Target, exo-alpha-sialidase from Bacteroidota (possibly one domain of it): MPIMINRGKEMLRISPKDSKKIEYSTNQGRTWIVRYSGSSNTGAFSDLMDAGKEILGTTDKGLYYSTNDGRTWICRKRG
Starting binder, a nanobody numbered sequentially along the chain: DVQLVESGGGLVQPGGSLRLSCAASESISSFLFLAWYRQGPGEQRELVAVILDDHEQVYADSVKGRFTISRDNAKNMVYLLMSNLRPEDTAVYYCNRPGRGPWGQGTQVTVSS

Predicted complex (target, then binder):
Amino acid sequence: MPIMINRGKEMLRISPKDSKKIEYSTNQGRTWIVRYSGSSNTGAFSDLMDAGKEILGTTDKGLYYSTNDGRTWICRKRG
Amino acid sequence: DVQLVESGGGLVQPGGSLRLSCAASESISSFLFLAWYRQGPGEQRELVAVILDDHEQVYADSVKGRFTISRDNAKNMVYLLMSNLRPEDTAVYYCNRPGRGPWGQGTQVTVSS
């Protein structure tokens, strides 16, 4: 359900058009640009969490994290 | 579907503590992860804590060091211990499995002097 997080200088969201994709906005959500195009390994995102140094993403394939603002995602736990 | 019922909310002063409870309608021992979310007035629901089946915990930056998630598989319970509460923690709190529905009624936490 939580599909958007605010990291200060930018916002991140799960794309409403394709839940495999992560988008960012630098203008308070007025425009959104794809940052992560998805993969079969990460699957479809359901929630994002701002954990400070990392971003946590829950997906239909498990639990993933990113240390580079959603550009790449590493499996923390397979679902 | 597994039903998850939240309780333990209330009115508390800044700096206070509360423990929220989440009772599951069936065994939770096989669930990979369980989570607490919150929704403040006029805000979108946000994920605040996740606990994995091996009891590893991950927290939103806004609650690190103040909130503790735990699970008791024998009692089919998930807990959120909240300490050093602030007015911005005021929200309806929900327990759920990420990516699953439906949502319960939640439990209201109000931090106010």
């Amino acid at each position: 359900m939580p599909i958007m997080i605010n990291r200060g200088k930018e916002m991140l969201r799960i794309s409403p058009k394709d839940s495999k994709k992560i988008e960012y906005s630098t203008n308070q959500g007025r425009t959104w640009i794809v940052r992560y195009s998805g993969s079969s390994n990460t699957g479809a995102f359901s929630d994002l969490m701002d954990a400070g140094k990392e971003i946590l993403g829950t997906t239909d394939k498990g639990l993933y994290y990113s240390t580079n603002d959603g550009r790449t995602w590493i499996c923390r736990k397979r679902g | 579907d597994v039903q998850l019922v939240e309780s333990g909310g209330g009115l508390v002063q800044p700096g206070g503590s509360l423990r929220l409870s989440c009772a599951a309608s069936e065994s939770i021992s096989s669930f990979l992860f369980l989570a607490w979310y919150r929704q403040g007035p006029g805000e979108q629901r946000e994920l605040v804590a996740v606990i994995l089946d091996d009891h590893e915990q991950v927290y939103a930056d806004s609650v690190k060091g103040r909130f503790t998630i735990s699970r008791d598989n024998a009692k089919n319970m998930v807990y959120l211990l909240m300490s050093n509460l602030r007015p911005e923690d005021t929200a309806v709190y929900y327990c759920n499995r990420p990516g699953r529905g439906p949502w319960g009624q939640g439990t209201q936490v109000t931090v106010s002097s």

Every structure and every outcome described here was computed, with a model judging in silico how well each variant should bind; nothing was measured, so whether any of these designs really binds is unknown.

The first variant carried F31->I + Y59->M. The interaction between the target and this variant was predicted to benefit, by a plain margin, so both substitutions were carried forward. Residue 31 lies in CDR1 and had no steady contact with the target as either F or I. Residue 59, at the end of CDR2, only grazed the target's M49 and A51 before and after. Elsewhere, the binder's Q44 gained a side-chain hydrogen bond to the backbone of the target's M4. These contacts do not show which substitution helped.

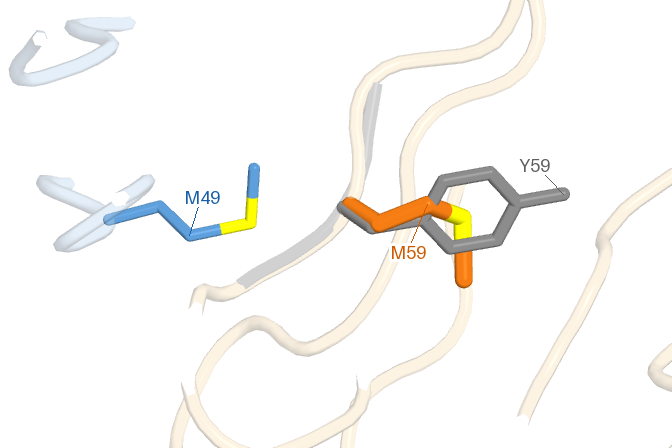
Y59->M in close-up beside the target's M49, with the old side chain in gray, the new one in orange and the target in blue. Here and below, any dashes link polar atoms that lie close in one sampled model; a bond that most other predictions lack is treated as absent in the text.

Next came L32->F + L52->F + V58->P. Versus the best design so far, this variant was probably much the weaker binder, and it was set aside. In CDR1, F32 reached the target's K77, R78 and G79, where L32 had touched only G79. In CDR2, F52 kept L52's contacts with L63 and K77. P58, however, held only L56, where V58 had also met M49 and R76. That shrunken contact may have hurt, but the three substitutions cannot be separated.

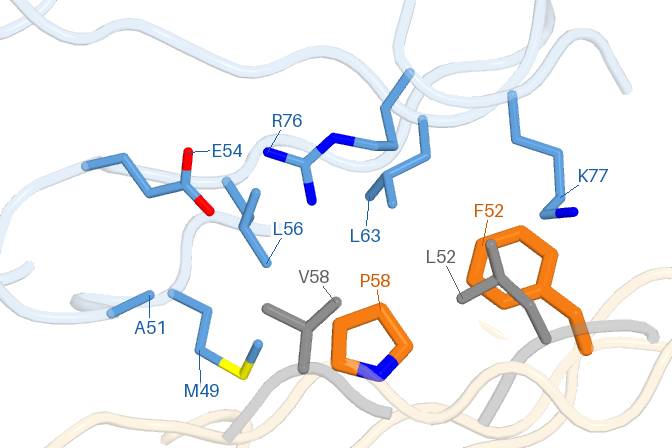
V58->P and L52->F in close-up, with target residues including L56, L63, R76 and K77.

M59->Y was then tried alone, restoring the original residue. For the binder in complex with the target, it was predicted to be an affinity-neutral change, and the best design so far kept M59. Y59 grazed M49, D50 and A51, much as M59 had grazed M49 and A51. A side chain with so little contact probably has little to give or lose. By inference, the earlier gain owed more to I31 than to M59, though no contact explains how.

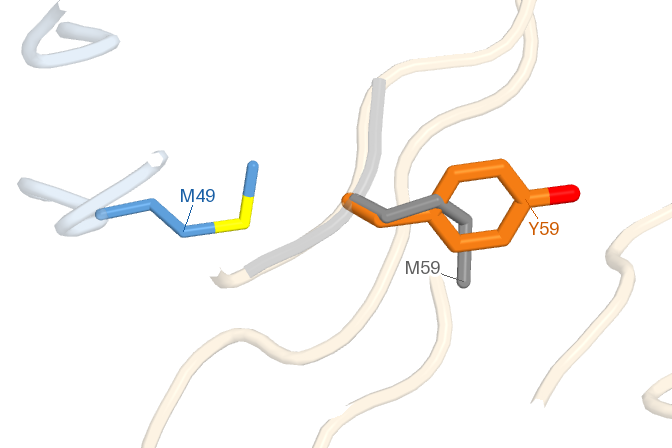
M59->Y in close-up, with the target's M49.

The next variant combined F33->Y + L52->Y + P98->N. These substitutions together were predicted to weaken binding to the target severely, and none was kept. Y33 touched T58 and L63 instead of G62. Y52 kept L63 and K77 and added contact and a hydrogen bond with R76. In CDR3, P98 had rested against T58, while N98 only brushed S46. Losing that contact may have mattered, but the blame cannot be assigned. The new hydrogen bond, at any rate, did not rescue the variant.

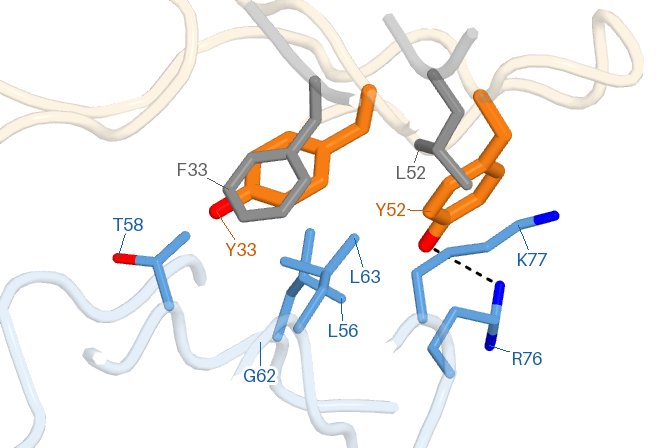
L52->Y and F33->Y in close-up, with target residues including T58, L63, R76 and K77.

V58->Y was tested alone. The interaction between the target and this variant was predicted to benefit plainly, and Y58 joined the best design so far. V58, in CDR2, had touched M49, L56 and R76. Y58 gave up M49 but kept L56 and R76 and added L63. The likely reason is size: a larger aromatic side chain can cover more of this mostly greasy patch while still lying against R76.

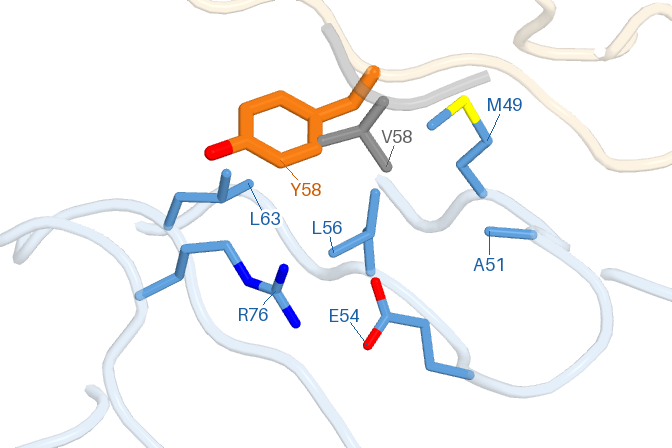
V58->Y in close-up, with target residues including L56, L63 and R76.

On that background came L32->I + F33->Q + G101->T. Versus the best design so far, this variant was probably the stronger binder, again by a plain margin, and all three substitutions were carried forward. I32 touched K77 as well as G79. Q33 gave up F33's contacts with T58, G62 and L63, but its side chain formed a hydrogen bond to the backbone of G79. T101, in CDR3, had no steady contact, like G101 before it. The polar Q33 may suit the exposed backbone at G79, but the gain belongs to the trio.

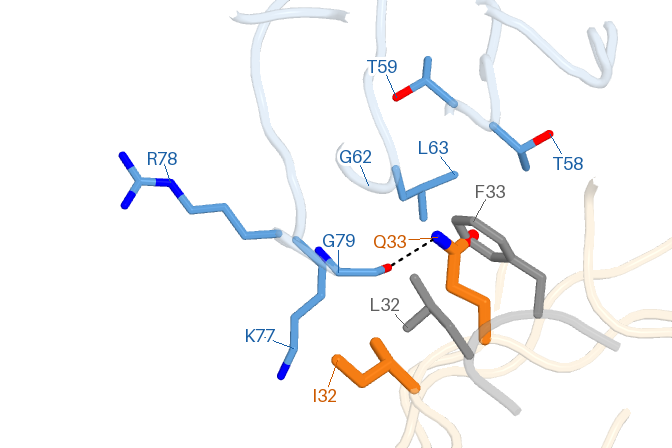
F33->Q and L32->I in close-up, with target residues including T58, L63, K77 and G79.

L52->K followed as a single substitution. For the binder in complex with the target, it was predicted to be a strongly affinity-reducing change, and L52 stayed. L52 sits in CDR2 against the target's L63 and K77. With K52 the model could not settle on a binding pose, so there are no new contacts to read. Charge offers a likely reason: lysine would bring a positive charge towards K77, which is also positive, and suits L63 poorly.

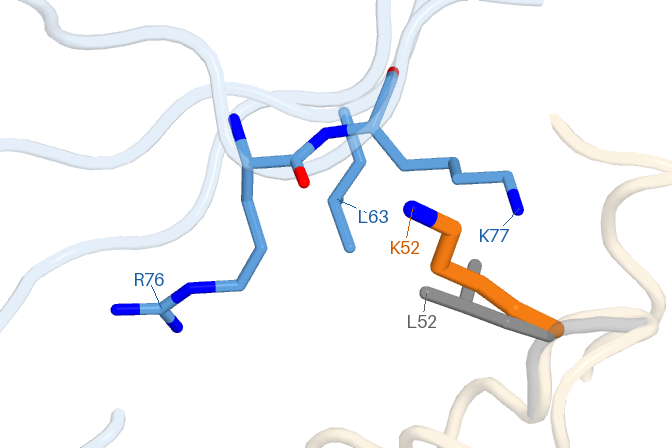
L52->K laid onto the earlier design's pose, with the target's L63, R76 and K77.

Another trio was I32->P + L52->I + G99->S. Together they were predicted to weaken binding to the target greatly, and all were dropped. I32 had touched K77 and G79, L52 had covered L63 and K77, and G99, in CDR3, had lightly met S46 and D47. No reliable pose emerged for the variant, so its contacts cannot say which substitution did the damage.

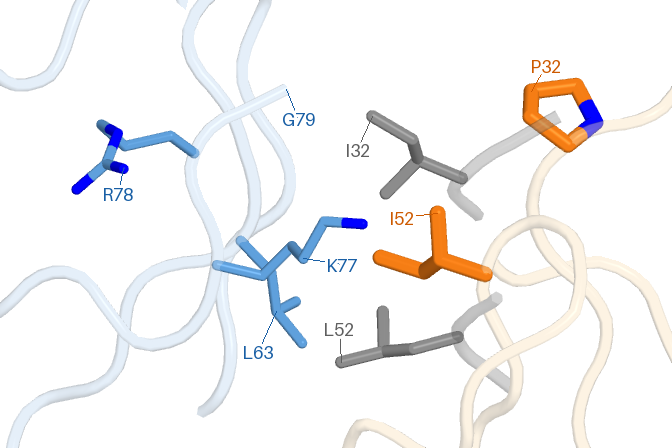
L52->I and I32->P in close-up, with the target's L63, K77, R78 and G79.

I32->N + L52->W came next. The interaction between the target and this variant was predicted to suffer badly, and the best design so far was unchanged. N32 replaced a greasy side chain with a polar one where I32 had met K77 and G79, while W52 put a much bulkier ring system where L52 had met L63 and K77. Either could be at fault; the model's placement was too uncertain to tell.

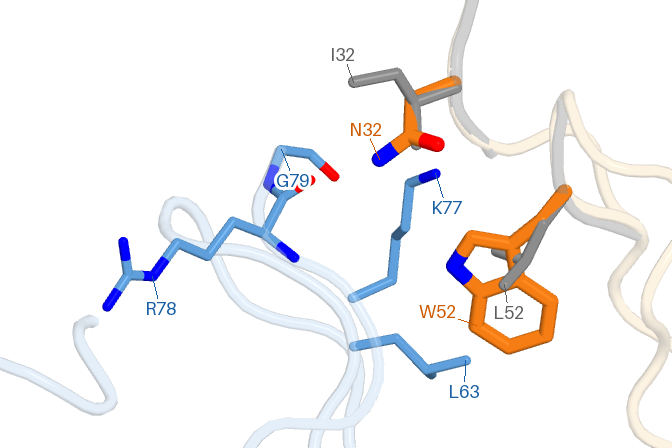
L52->W and I32->N laid onto the earlier design's pose, with the target's L63, K77, R78 and G79.

The next pair was Q33->K + D53->W. Versus the best design so far, this variant was probably the weaker binder, by a plain margin, and neither substitution was kept. K33 retained the hydrogen bond to the backbone of G79 and gained contact with T58 and G62. D53, in CDR2, had formed a salt bridge with K77, whereas W53 only skimmed that residue. D54 formed a salt bridge with K77 instead, but I32 lost its contact there. Losing the negative charge at 53 may have cost more than D54 returned.

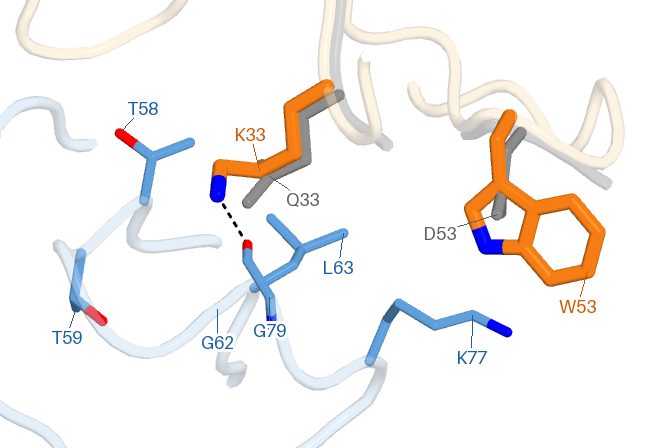
Q33->K and D53->W in close-up, with target residues including T58, G62, K77 and G79.

I32->T + Q33->F + M59->Y were then combined. For the binder in complex with the target, this was predicted to be a strongly affinity-reducing change, so the best design so far stood. T32 kept only a faint touch on G79. F33 regained T58, G62 and L63 but lost the hydrogen bond to G79. Y59 grazed M49 and A51, as M59 had. L52 also lost L63, and D53 its salt bridge with K77. Since M59->Y had been neutral alone, the trouble more likely lay in CDR1.

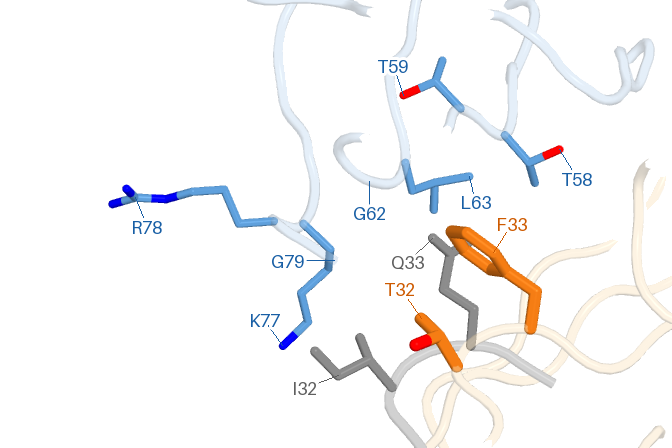
Q33->F and I32->T in close-up, with target residues including T58, L63, K77 and G79.

L52->D was tried alone. It was predicted to weaken binding to the target, plainly though not drastically, and L52 was retained. D52 still touched K77 but no longer reached L63, and Q33 lost its hydrogen bond to G79. D54 gained a salt bridge with K77. A negative charge should suit K77, but a small charged side chain is a poor match for the greasy L63.

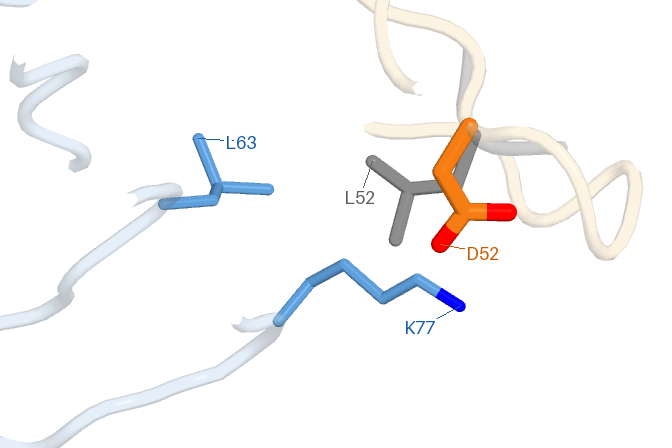
L52->D in close-up, with the target's L63 and K77.

L52->W was now tested by itself. The interaction between the target and this variant was predicted to suffer badly, and L52 remained. The contacts with L63 and K77 could not be followed, because the model gave no dependable pose. Tryptophan is also greasy, so excess size is the likelier problem. This substitution alone was enough for a large predicted loss, whatever N32 had added earlier.

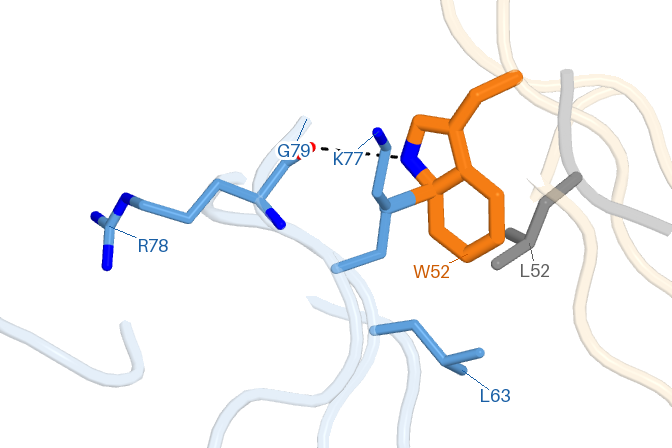
L52->W in close-up, with the target's L63, K77, R78 and G79.

L52->I + P98->F formed the next pair. Versus the best design so far, this variant was probably much the weaker binder, and both substitutions were discarded. L52 had lain against L63 and K77, and P98 against T58. The variant's pose was again unreliable, so the loss cannot be divided between a modest reshaping at 52 and a much larger side chain at 98.

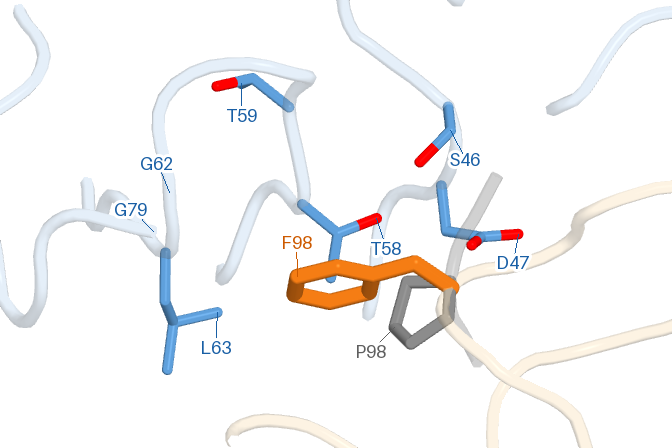
P98->F laid onto the earlier design's pose, with target residues including S46, D47, T58 and L63.

Then came D53->S + Y58->W + G99->F. For the binder in complex with the target, this was predicted to be a strongly affinity-reducing change, and none of it was kept. S53 has no charge with which to replace D53's salt bridge to K77, one plausible cost. Y58 had covered L56, L63 and R76, and G99 had lightly met S46 and D47. Without a trustworthy pose, the individual effects stay unresolved.

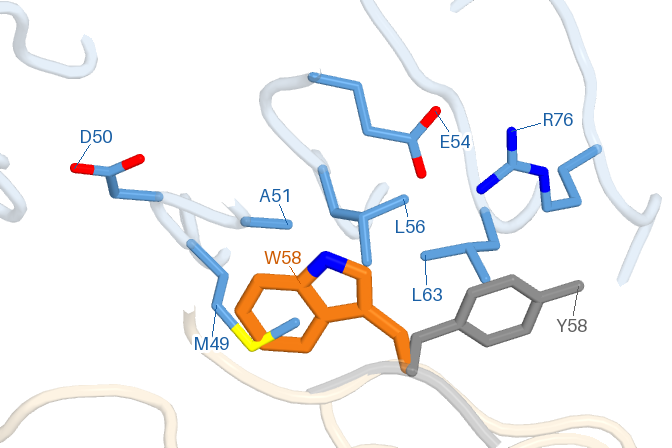
Y58->W laid onto the earlier design's pose, with target residues including M49, L56, L63 and R76.

L52->F + Y58->D + P98->S followed. Together they were predicted to weaken binding to the target severely, and the best design so far was left as it was. D58 replaced a large aromatic side chain with a small charged one where Y58 had met L56, L63 and R76. Its charge could suit R76 but not the two leucines. F52 and S98 changed at the same time, and no firm pose was found to separate the three.

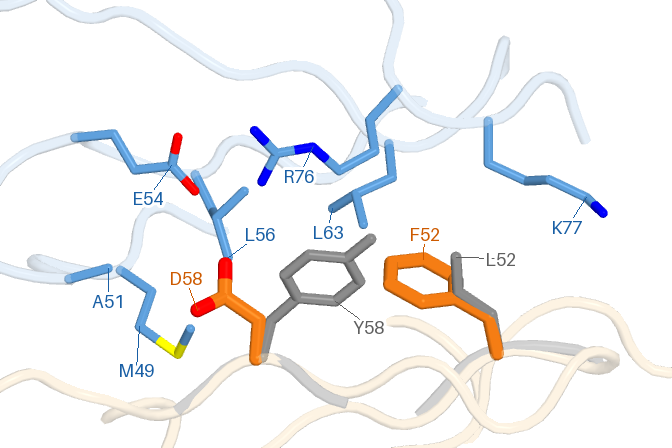
Y58->D and L52->F laid onto the earlier design's pose, with target residues including L56, L63, R76 and K77.

The overall best was therefore the variant that brought in I32, Q33 and T101, on top of I31, Y58 and M59. It was predicted to bind far better than the starting design.

Final binder: DVQLVESGGGLVQPGGSLRLSCAASESISSIIQLAWYRQGPGEQRELVAVILDDHEQYMADSVKGRFTISRDNAKNMVYLLMSNLRPEDTAVYYCNRPGRTPWGQGTQVTVSS

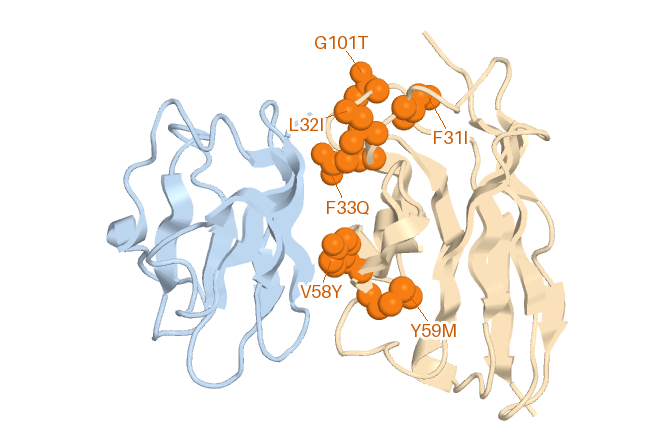
The whole final complex, with the target in pale blue, the binder in pale orange and the side chains that differ from the start as orange spheres.

The predictions favor a binder that covers the target's greasy L56 and L63 while respecting the positive charges of R76 and K77. Position 52 was the most sensitive: leucine was best, and K, D and W each lost ground alone. F, Y and I also appeared only in losing variants, though always in company. At 58, a large aromatic is favored: Y beat V in isolation, while P, W and D fell only within combinations.

At 53, an acidic residue is favored for its salt bridge with K77, although W and S were never tested alone. A salt bridge from D54 is no sign of strength by itself, since it appeared in several weaker variants and is absent from the best. In CDR1, I32 and Q33 are favored as a pair, touching K77 and G79; their separate shares are unknown. P98, against T58, and G99 are best left alone, with the same caution about combinations. Position 59 is tolerant, at least between Y and M.

The framework contacts, Y37 with D47, L47 and A60 with M49, and D61 and K64 with the stretch from D50 to G52, were never altered, so keeping them is prudent rather than proven. Above all, avoid lysine at 52, avoid excess bulk there, and do not assume that one new polar contact will repay a lost greasy one.